Scientist: A phenylalanine on one helix of our target, the biliverdin-producing heme oxygenase from an unclassified Qipengyuania, meets both the second and third helices of a 71-residue minibinder.

The target sequence is: MALGDGYAEFLSIQYRARVPIEAWLERSASEVTVPRQTPLIARDLAELGIDVPTDLDGFEPDDMREALGICWTLAGSSMGNRAILMQRRKRGLDQANRFLCDPAMPAAWSRLRPVLETPTDETTAHNALRGAMRTFDRFLGLARREEMQIAA

The starting binder is: MSDIFKEFLELIEEADEDSLDILDELEEELKKAAEKIDLKKAAELYEILGYVLYRVFEVLRRKRRRRRRRR

Predicted starting complex, target first:
């Protein structure tokens, strides 16, 4: 798995992104939420022999109206996991798959998706997009940092 | 399969080692969707985020192996 296919980096980015967000959702008692996935990722990293990251950037939105977009991004960003699983299986790589095989987040996405198909007032859409952008920026920033580490 | 997903798959498949900048393309498309308050397009971009991240690091690992061979 340190065999050069990028999976360890992918899991580490997912873990670093999600841990503080999941903690924020719990701490804020958000009405809109999604299941935790980071325990699954931690077990996958351990199976690969990779230390779980411990120095994590904080995630501190001060507006609960962003919660819909934050949850939406966490759920949506897991929807590629089945494709990753199938691609890895075609290459004979079939370990550390707890995050990829999680059924709870696809179920949460199916509950969140109707919000996208129903007309939404402009204020709700704006706040959701702000939360989604904050969350996306977190994933992207972590990915760029990891890219720099590989290049060094 | 959405048009955006197909576009990003093509970018990943056609990128060479020295010009890959898929993360910047993804960021730009999301900014466009946010400016238009286009929730559907934003959702499509978020649905591919995880897959794109995986493929970017797969390509980066391939580049590292090629650079070692030049020595």
């Amino acid at each position: 798995m340190a065999l050069g296919d990028g999976y360890a980096e992918f899991l580490s980015i997912q873990y670093r992104a999600r841990v503080p967000i999941e903690a924020w959702l719990e701490r804020s008692a958000s009405e809109v939420t999604v299941p935790r996935q980071t325990p699954l990722i931690a077990r996958d990293l351990a199976e690969l022999g990779i230390d779980v990251p411990t120095d994590l950037d904080g995630f501190e939105p001060d507006d609960m109206r962003e919660a819909l977009g934050i949850c939406w991004t966490l759920a949506g960003s897991s929807m590629g996991n089945r494709a990753i699983l199938m691609q890895r299986r075609k290459r004979g790589l079939d370990q550390a798959n707890r995050f990829l095989c999680d059924p709870a987040m696809p179920a949460a996405w199916s509950r969140l998706r109707p919000v996208l198909e129903t007309p939404t007032d402009e204020t709700t859409a704006h706040n959701a997009l702000r939360g989604a952008m904050r969350t996306f920026d977190r994933f992207l920033g972590l990915a760029r940092r990891e890219e720099m580490q590989i290049a060094a | 399969m959405s048009d955006i997903f197909k576009e990003f798959l093509e970018l990943i498949e056609e990128a060479d080692e020295d010009s890959l900048d898929i993360l910047d393309e993804l960021e730009e498309e999301l900014k466009k969707a946010a400016e238009k308050i286009d929730l559907k397009k934003a959702a499509e971009l978020y649905e591919i985020l995880g897959y794109v991240l995986y493929r970017v690091f797969e390509v980066l690992r391939r580049k590292r192996r090629r650079r070692r061979r030049r020595r």

Colleague: That is target Phe136, which touches binder Leu26, Leu30, Tyr46 and Leu49. Every structure and outcome we discuss is computed, and none comes from an assay. Each variant is built on, and compared with, the best design so far, the incumbent.

Scientist: What is your verdict on Asp38→Lys + Glu47→Lys in the binder: a help, a hindrance, or neither?

Colleague: A large predicted hindrance. Position 38, in a loop, has no lasting target contact either way. Glu47 lies against target Met79 and hydrogen-bonds to target Trp109, whereas lysine merely touches Trp109. Losing that hydrogen-bond acceptor may be the cost, though the swaps aren't separated.

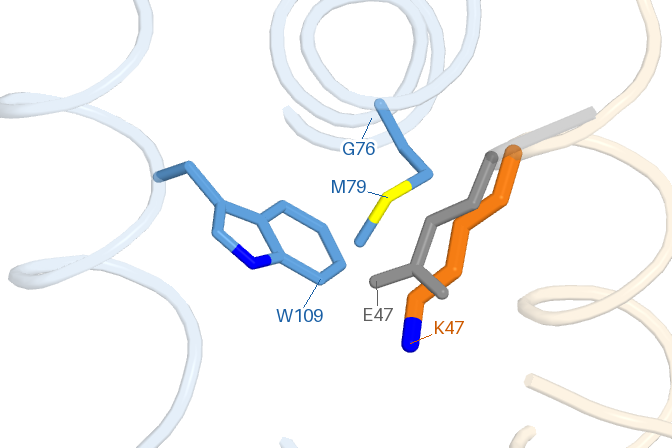
Binder Glu47→Lys, with the old side chain gray, the new one orange, and target Gly76, Met79 and Trp109 blue. Each close-up shows one of several predicted models, with close polar atoms joined by dashes; a bond that most other predictions lack is treated as absent in the text.

Scientist: Describe the predicted consequence of Leu30→Met.

Colleague: Improvement, so this becomes the incumbent. Both side chains reach from the second helix to target Met133 and Phe136, and flexible methionine may fit that nonpolar patch better. Elsewhere, binder Leu20 gains a backbone hydrogen bond to target Glu147.

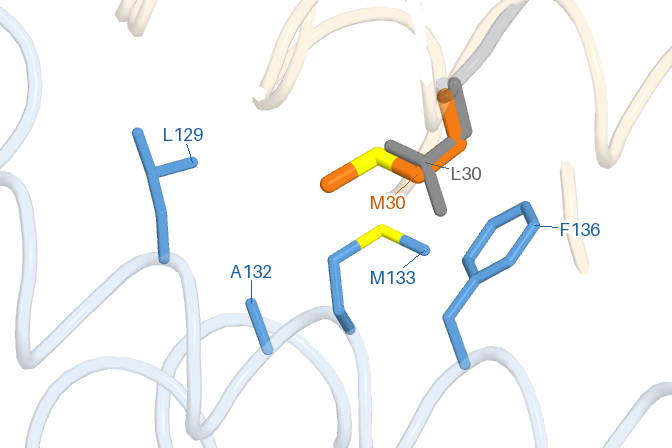
Binder Leu30→Met beside target Leu129, Ala132, Met133 and Phe136.

Scientist: Does Leu53→Tyr impair binding?

Colleague: Yes, predicted binding is badly impaired. Leu53, on the third helix, rests against target Phe139. Tyrosine instead reaches target Phe10, Ile13 and Ala143 and hydrogen-bonds to Gln14, while binder Leu20 loses target Glu147. I infer that a compact, nonpolar side chain suits this spot better.

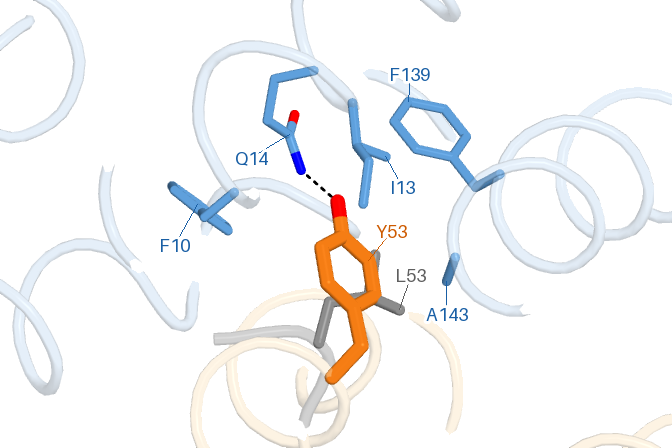
Binder Leu53→Tyr among target Phe10, Ile13, Gln14, Phe139 and Ala143.

Scientist: Would Leu26→Tyr + Leu49→Gln hurt how the binder sticks?

Colleague: Yes, it's predicted to hurt a lot. Tyr26 keeps the second helix's contact with target Phe136. On the third helix, Gln49 loses that ring but retains target Ser77 and Phe139, and binder Leu53 loses Phe139. The hydrophobic cluster seems disturbed, but either swap could be responsible.

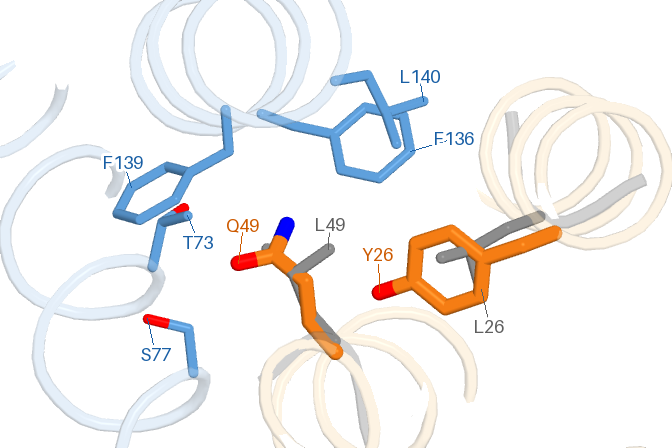
Binder Leu26→Tyr + Leu49→Gln near target Ser77, Phe136 and Phe139.

Scientist: Is Leu49→Pro + Leu53→Lys a help, a hindrance, or neither?

Colleague: A severe hindrance, by prediction. Both leucines touch target Phe139, but the variant can't be placed reliably, so its contacts are unknown. Proline tends to break helices and lysine puts charge at a nonpolar contact, so both are suspects.

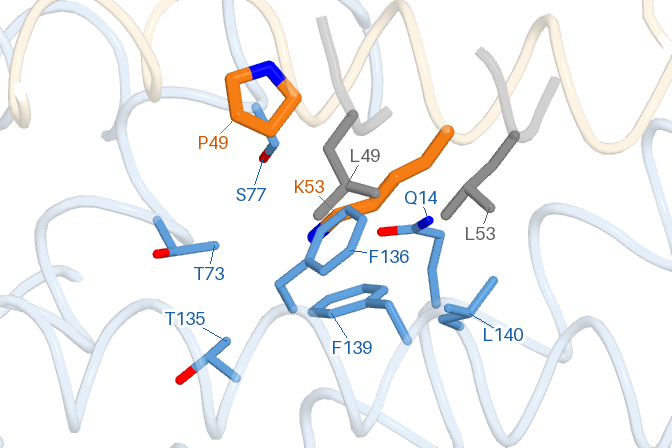
Binder Leu49→Pro + Leu53→Lys with target Gln14, Ser77, Phe136 and Phe139.

Scientist: Sum up Leu23→Ala.

Colleague: Decline, and the predicted drop is steep. Leu23, on the second helix, sits against target Ala143 and Arg144, while alanine only grazes target Leu140 and Arg144. A methyl group is probably too short to fill the space.

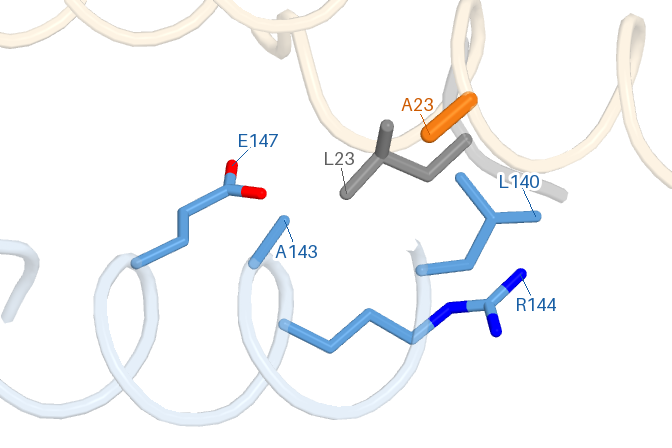
Binder Leu23→Ala facing target Leu140, Ala143, Arg144 and Glu147.

Scientist: Does Asp18→Glu + Ala43→Val impair binding?

Colleague: No, predicted binding is about the same, and the incumbent stays. Loop position 18 never settles on the target. On the third helix, Val43 keeps target Trp109 and adds Arg113 and Leu116, but binder Leu23 loses target Ala143 and Arg144. The gains and losses may cancel.

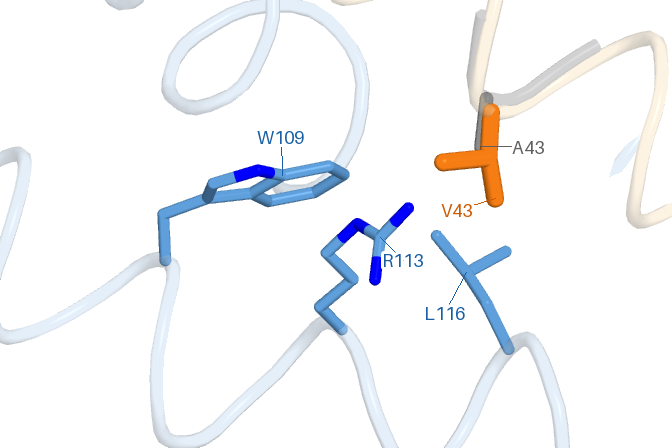
Binder Ala43→Val beside target Trp109, Arg113 and Leu116.

Scientist: Would Ala43→Gln + Tyr46→Ile hurt?

Colleague: No, it's predicted to help, and both swaps join the incumbent. Gln43 keeps target Trp109, adds Trp72 and Arg113, and hydrogen-bonds to Glu117. A helical turn along, Ile46 keeps target Trp72, Thr73 and Gly76 and gains Phe136, giving up Ala132 and a backbone hydrogen bond with Ser77. Glutamine's polar reach, isoleucine's compact fit, or both could explain the gain.

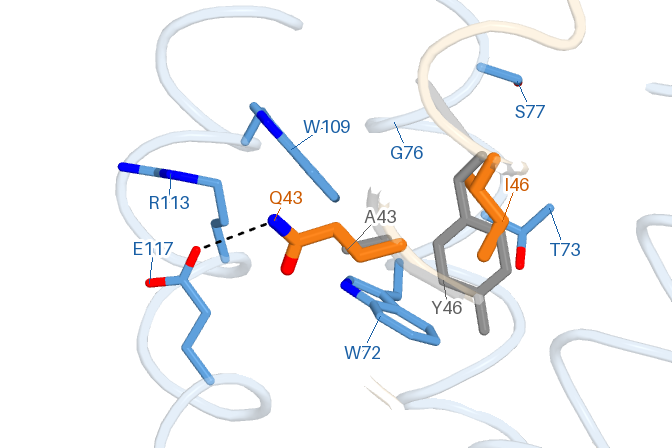
Binder Ala43→Gln + Tyr46→Ile with target Trp72, Thr73, Gly76, Trp109, Arg113 and Glu117.

Scientist: Your verdict on Gly50→Thr + Arg64→Tyr: help, hindrance, or neither?

Colleague: Neither, really, in the predictions, so they aren't kept. Gly50, midway along the third helix, only brushes the target, whereas threonine meets target Phe10 and hydrogen-bonds to the Ser77 backbone. Tyr64 trades arginine's hydrogen bond to the target's Ile150 backbone for packing against Leu3 and Ile150. Binder Tyr54 loses its bond to target Asp5, perhaps offsetting any gain.

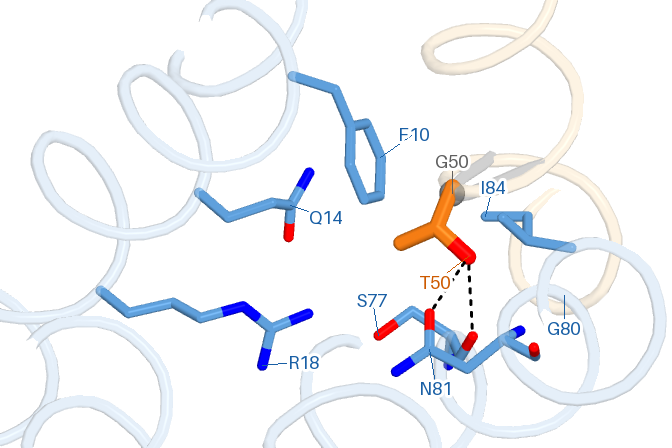
Binder Gly50→Thr near target Phe10, Gln14, Ser77 and Ile84.

Scientist: What is the predicted effect of Leu49→Thr + Arg61→Lys?

Colleague: None, or close to it, and the incumbent stands. Lys61, late in the third helix, preserves the salt bridge to target Glu9. Thr49 gives up target Ser77 and Phe139 and scarcely reaches Phe136. The contacts don't explain why that loss is tolerated.

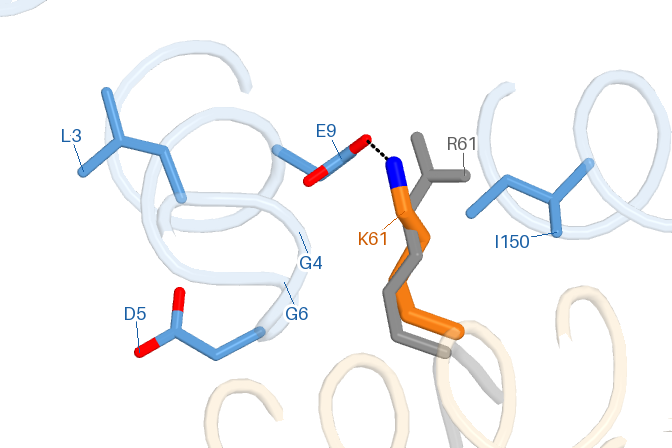
Binder Arg61→Lys beside target Gly4, Asp5, Glu9 and Ile150.

Scientist: Does Ala34→Val + Leu60→Ala impair binding?

Colleague: No, it improves predicted binding, and both swaps are carried forward. Val34, on the second helix, keeps target Met133 and adds Leu129. Ala60, on the third, keeps target Glu147 and adds Ile150. Valine may fill out the nonpolar patch while alanine lets its helix settle closer, but neither can take the credit alone.

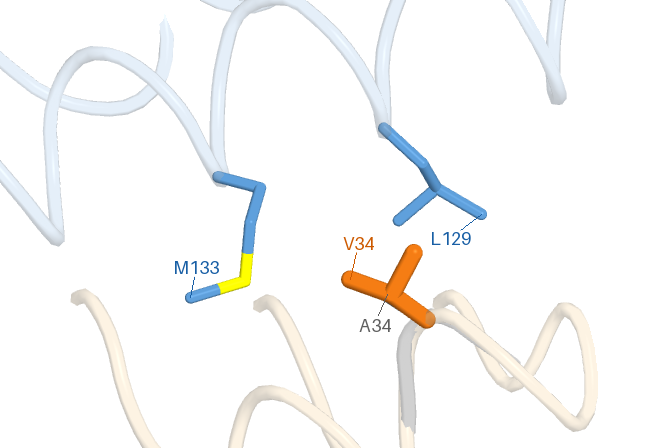
Binder Ala34→Val with target Leu129 and Met133.

Scientist: Would Tyr54→Phe + Arg61→His hurt the binder's grip?

Colleague: No, the prediction shows no real effect, so the incumbent stays. Lacking the hydroxyl, Phe54 on the third helix loses the hydrogen bond to target Asp5. It also leaves target Arg88, but still meets Tyr7, Phe10 and Ile84. His61 replaces the salt bridge to target Glu9 with a hydrogen bond, which may serve as well.

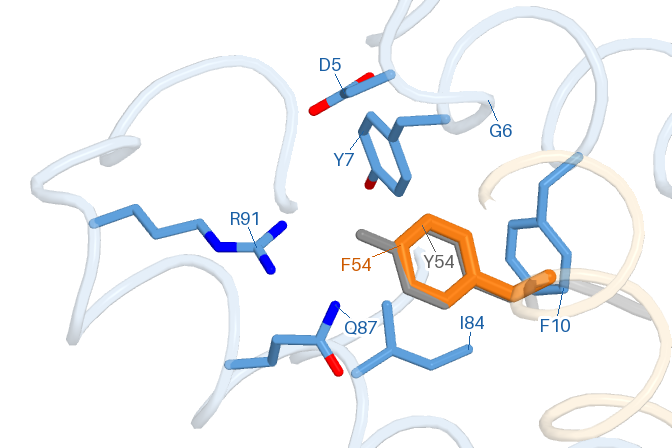
Binder Tyr54→Phe among target Asp5, Gly6, Tyr7, Phe10 and Ile84.

Scientist: And Ile37→Gly + Tyr54→Phe: help, hindrance, or neither?

Colleague: Neither, as modelled, and the pair isn't kept. In the loop between the contacting helices, Gly37 all but loses isoleucine's contact with target Leu129. Phe54 again loses target Asp5 while holding Tyr7, Phe10, Ile84 and, this time, Arg88. The ring seems to matter more than its hydroxyl.

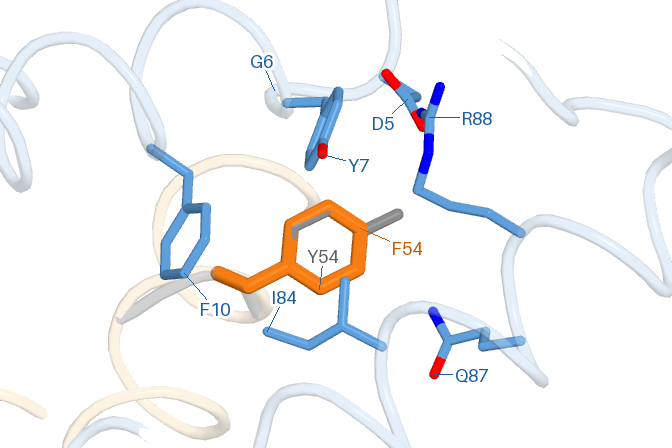
Binder Tyr54→Phe with target Asp5, Tyr7, Phe10, Ile84 and Arg88.

Scientist: A verdict on the consequence of Arg61→His alone?

Colleague: None to speak of is predicted, so arginine stays. Histidine gives up the salt bridge but hydrogen-bonds to target Glu9 and the Gly4 backbone, and still touches Ile150. A full positive charge appears unnecessary here.

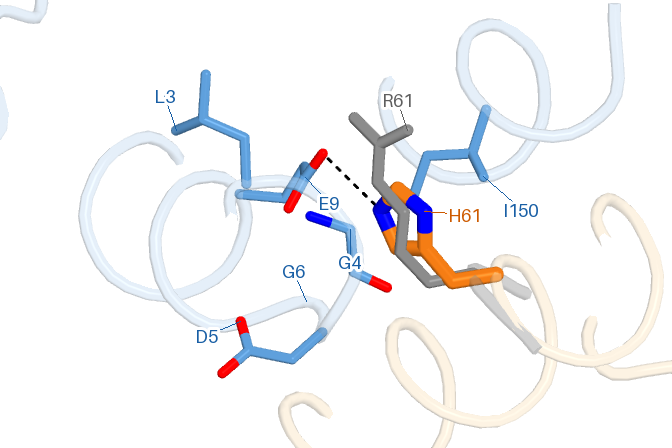
Binder Arg61→His near target Gly4, Glu9 and Ile150.

Scientist: Does Ile37→Gly + Arg64→Lys impair binding?

Colleague: No, computed binding is left about intact, and the incumbent is unchanged. Gly37 again just skims target Leu129. Lys64, near the binder's end, hydrogen-bonds to the target's Ala152 backbone as the incumbent's arginine does, so either donor seems adequate.

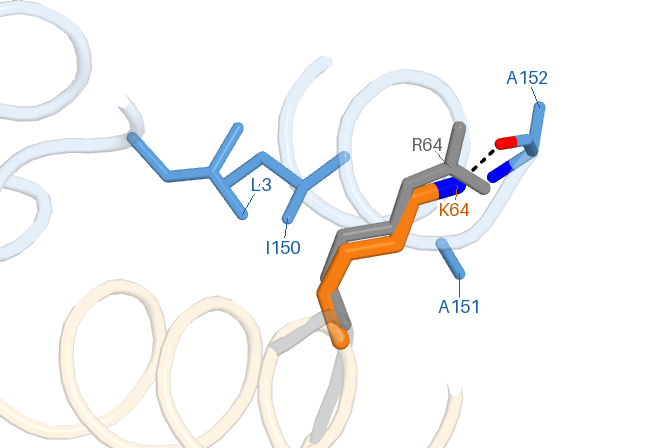
Binder Arg64→Lys beside target Leu3, Ile150, Ala151 and Ala152.

Scientist: Would Glu27→Asp + Gln43→Glu hurt?

Colleague: No, little change is expected, and neither swap is adopted. On the second helix, Asp27 keeps the contact with target Leu140, the salt bridge to Arg144 and the closeness to like-charged Asp137. Glu43 gains a salt bridge to target Arg113, but the hydrogen bond to target Glu117 gives way to neighbouring negative charges. Attraction and repulsion plausibly balance.

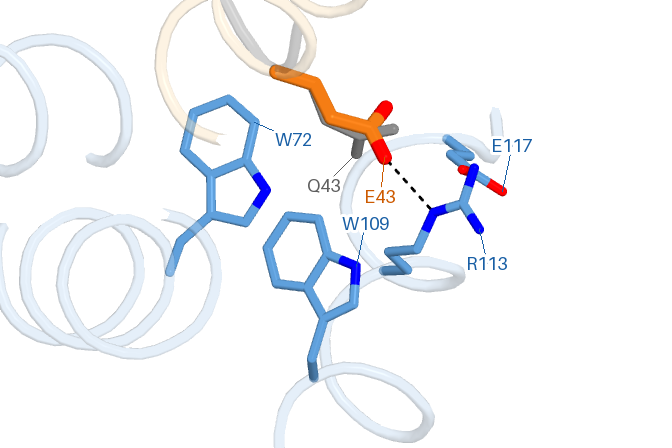
Binder Gln43→Glu with target Trp72, Trp109, Arg113 and Glu117.

Scientist: What is your verdict on Leu53→Arg?

Colleague: A major predicted hindrance. Arginine leaves target Phe139 for Phe10 and hydrogen-bonds to target Gln14 and the Ser77 backbone, bringing its charge close to target Arg18. Repulsion may contribute and, as with tyrosine, new polar bonds apparently can't replace leucine's fit.

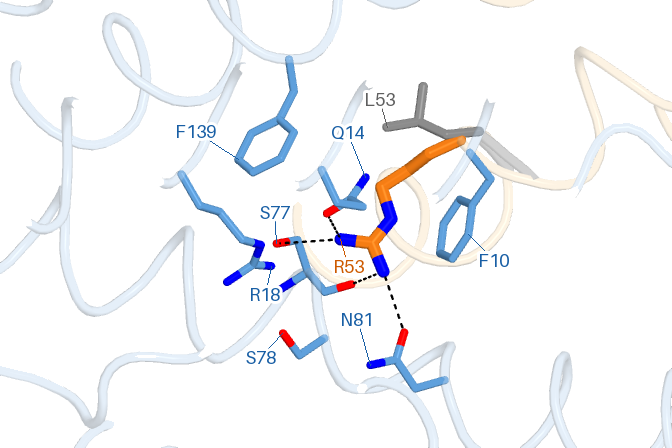
Binder Leu53→Arg among target Phe10, Gln14, Arg18, Ser77 and Phe139.

Scientist: Which design comes out best overall?

Colleague: The one carrying Leu30→Met + Ala34→Val + Ala43→Gln + Tyr46→Ile + Leu60→Ala. It is predicted to bind far better than the start, and its interface is modelled with confidence.

Its sequence is: MSDIFKEFLELIEEADEDSLDILDELEEEMKKAVEKIDLKKAQELIEILGYVLYRVFEVARRKRRRRRRRR

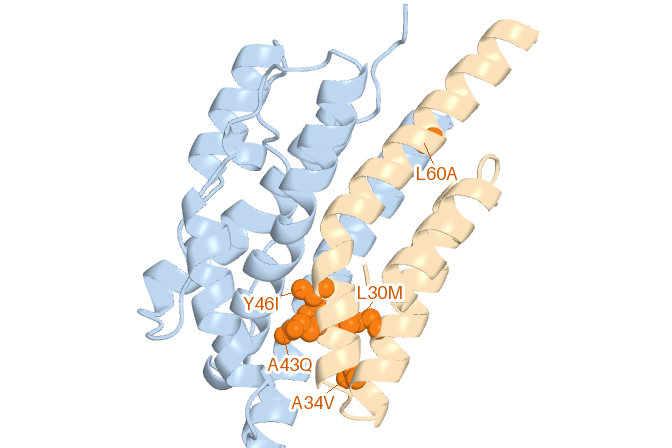
The whole final complex, with the target pale blue, the binder pale orange, and side chains that differ from the start as orange spheres.

Scientist: So what does this target want from a binder?

Colleague: The predictions favor a closely fitted nonpolar face across two helices. Binder Leu26, Met30, Ile46 and Leu49 gather around target Phe136, and binder Val34 covers target Leu129 and Met133. Binder Leu53 meets target Phe139, and binder Leu23 meets target Ala143 and Arg144. Single swaps support Met30, Leu23 and Leu53, while Gln43 with Ile46, and Val34 with Ala60, are supported only as pairs. Binder rings at 54 and 57 lie against target Phe10, though Phe57 is never varied.

Around that face, the favored design offers polar partners: acids at binder 24 and 27 for target Arg144, glutamine at 43 for target Glu117, and a hydrogen-bond donor at 61 for target Glu9. Positions 27, 43, 61 and 64 accept alternatives.

The predictions argue against shrinking Leu23 to alanine or putting a bulky polar or charged side chain at 53. Less certainly, since the evidence comes from paired swaps, they also disfavor lysine at 47, tyrosine at 26, and glutamine or proline at 49.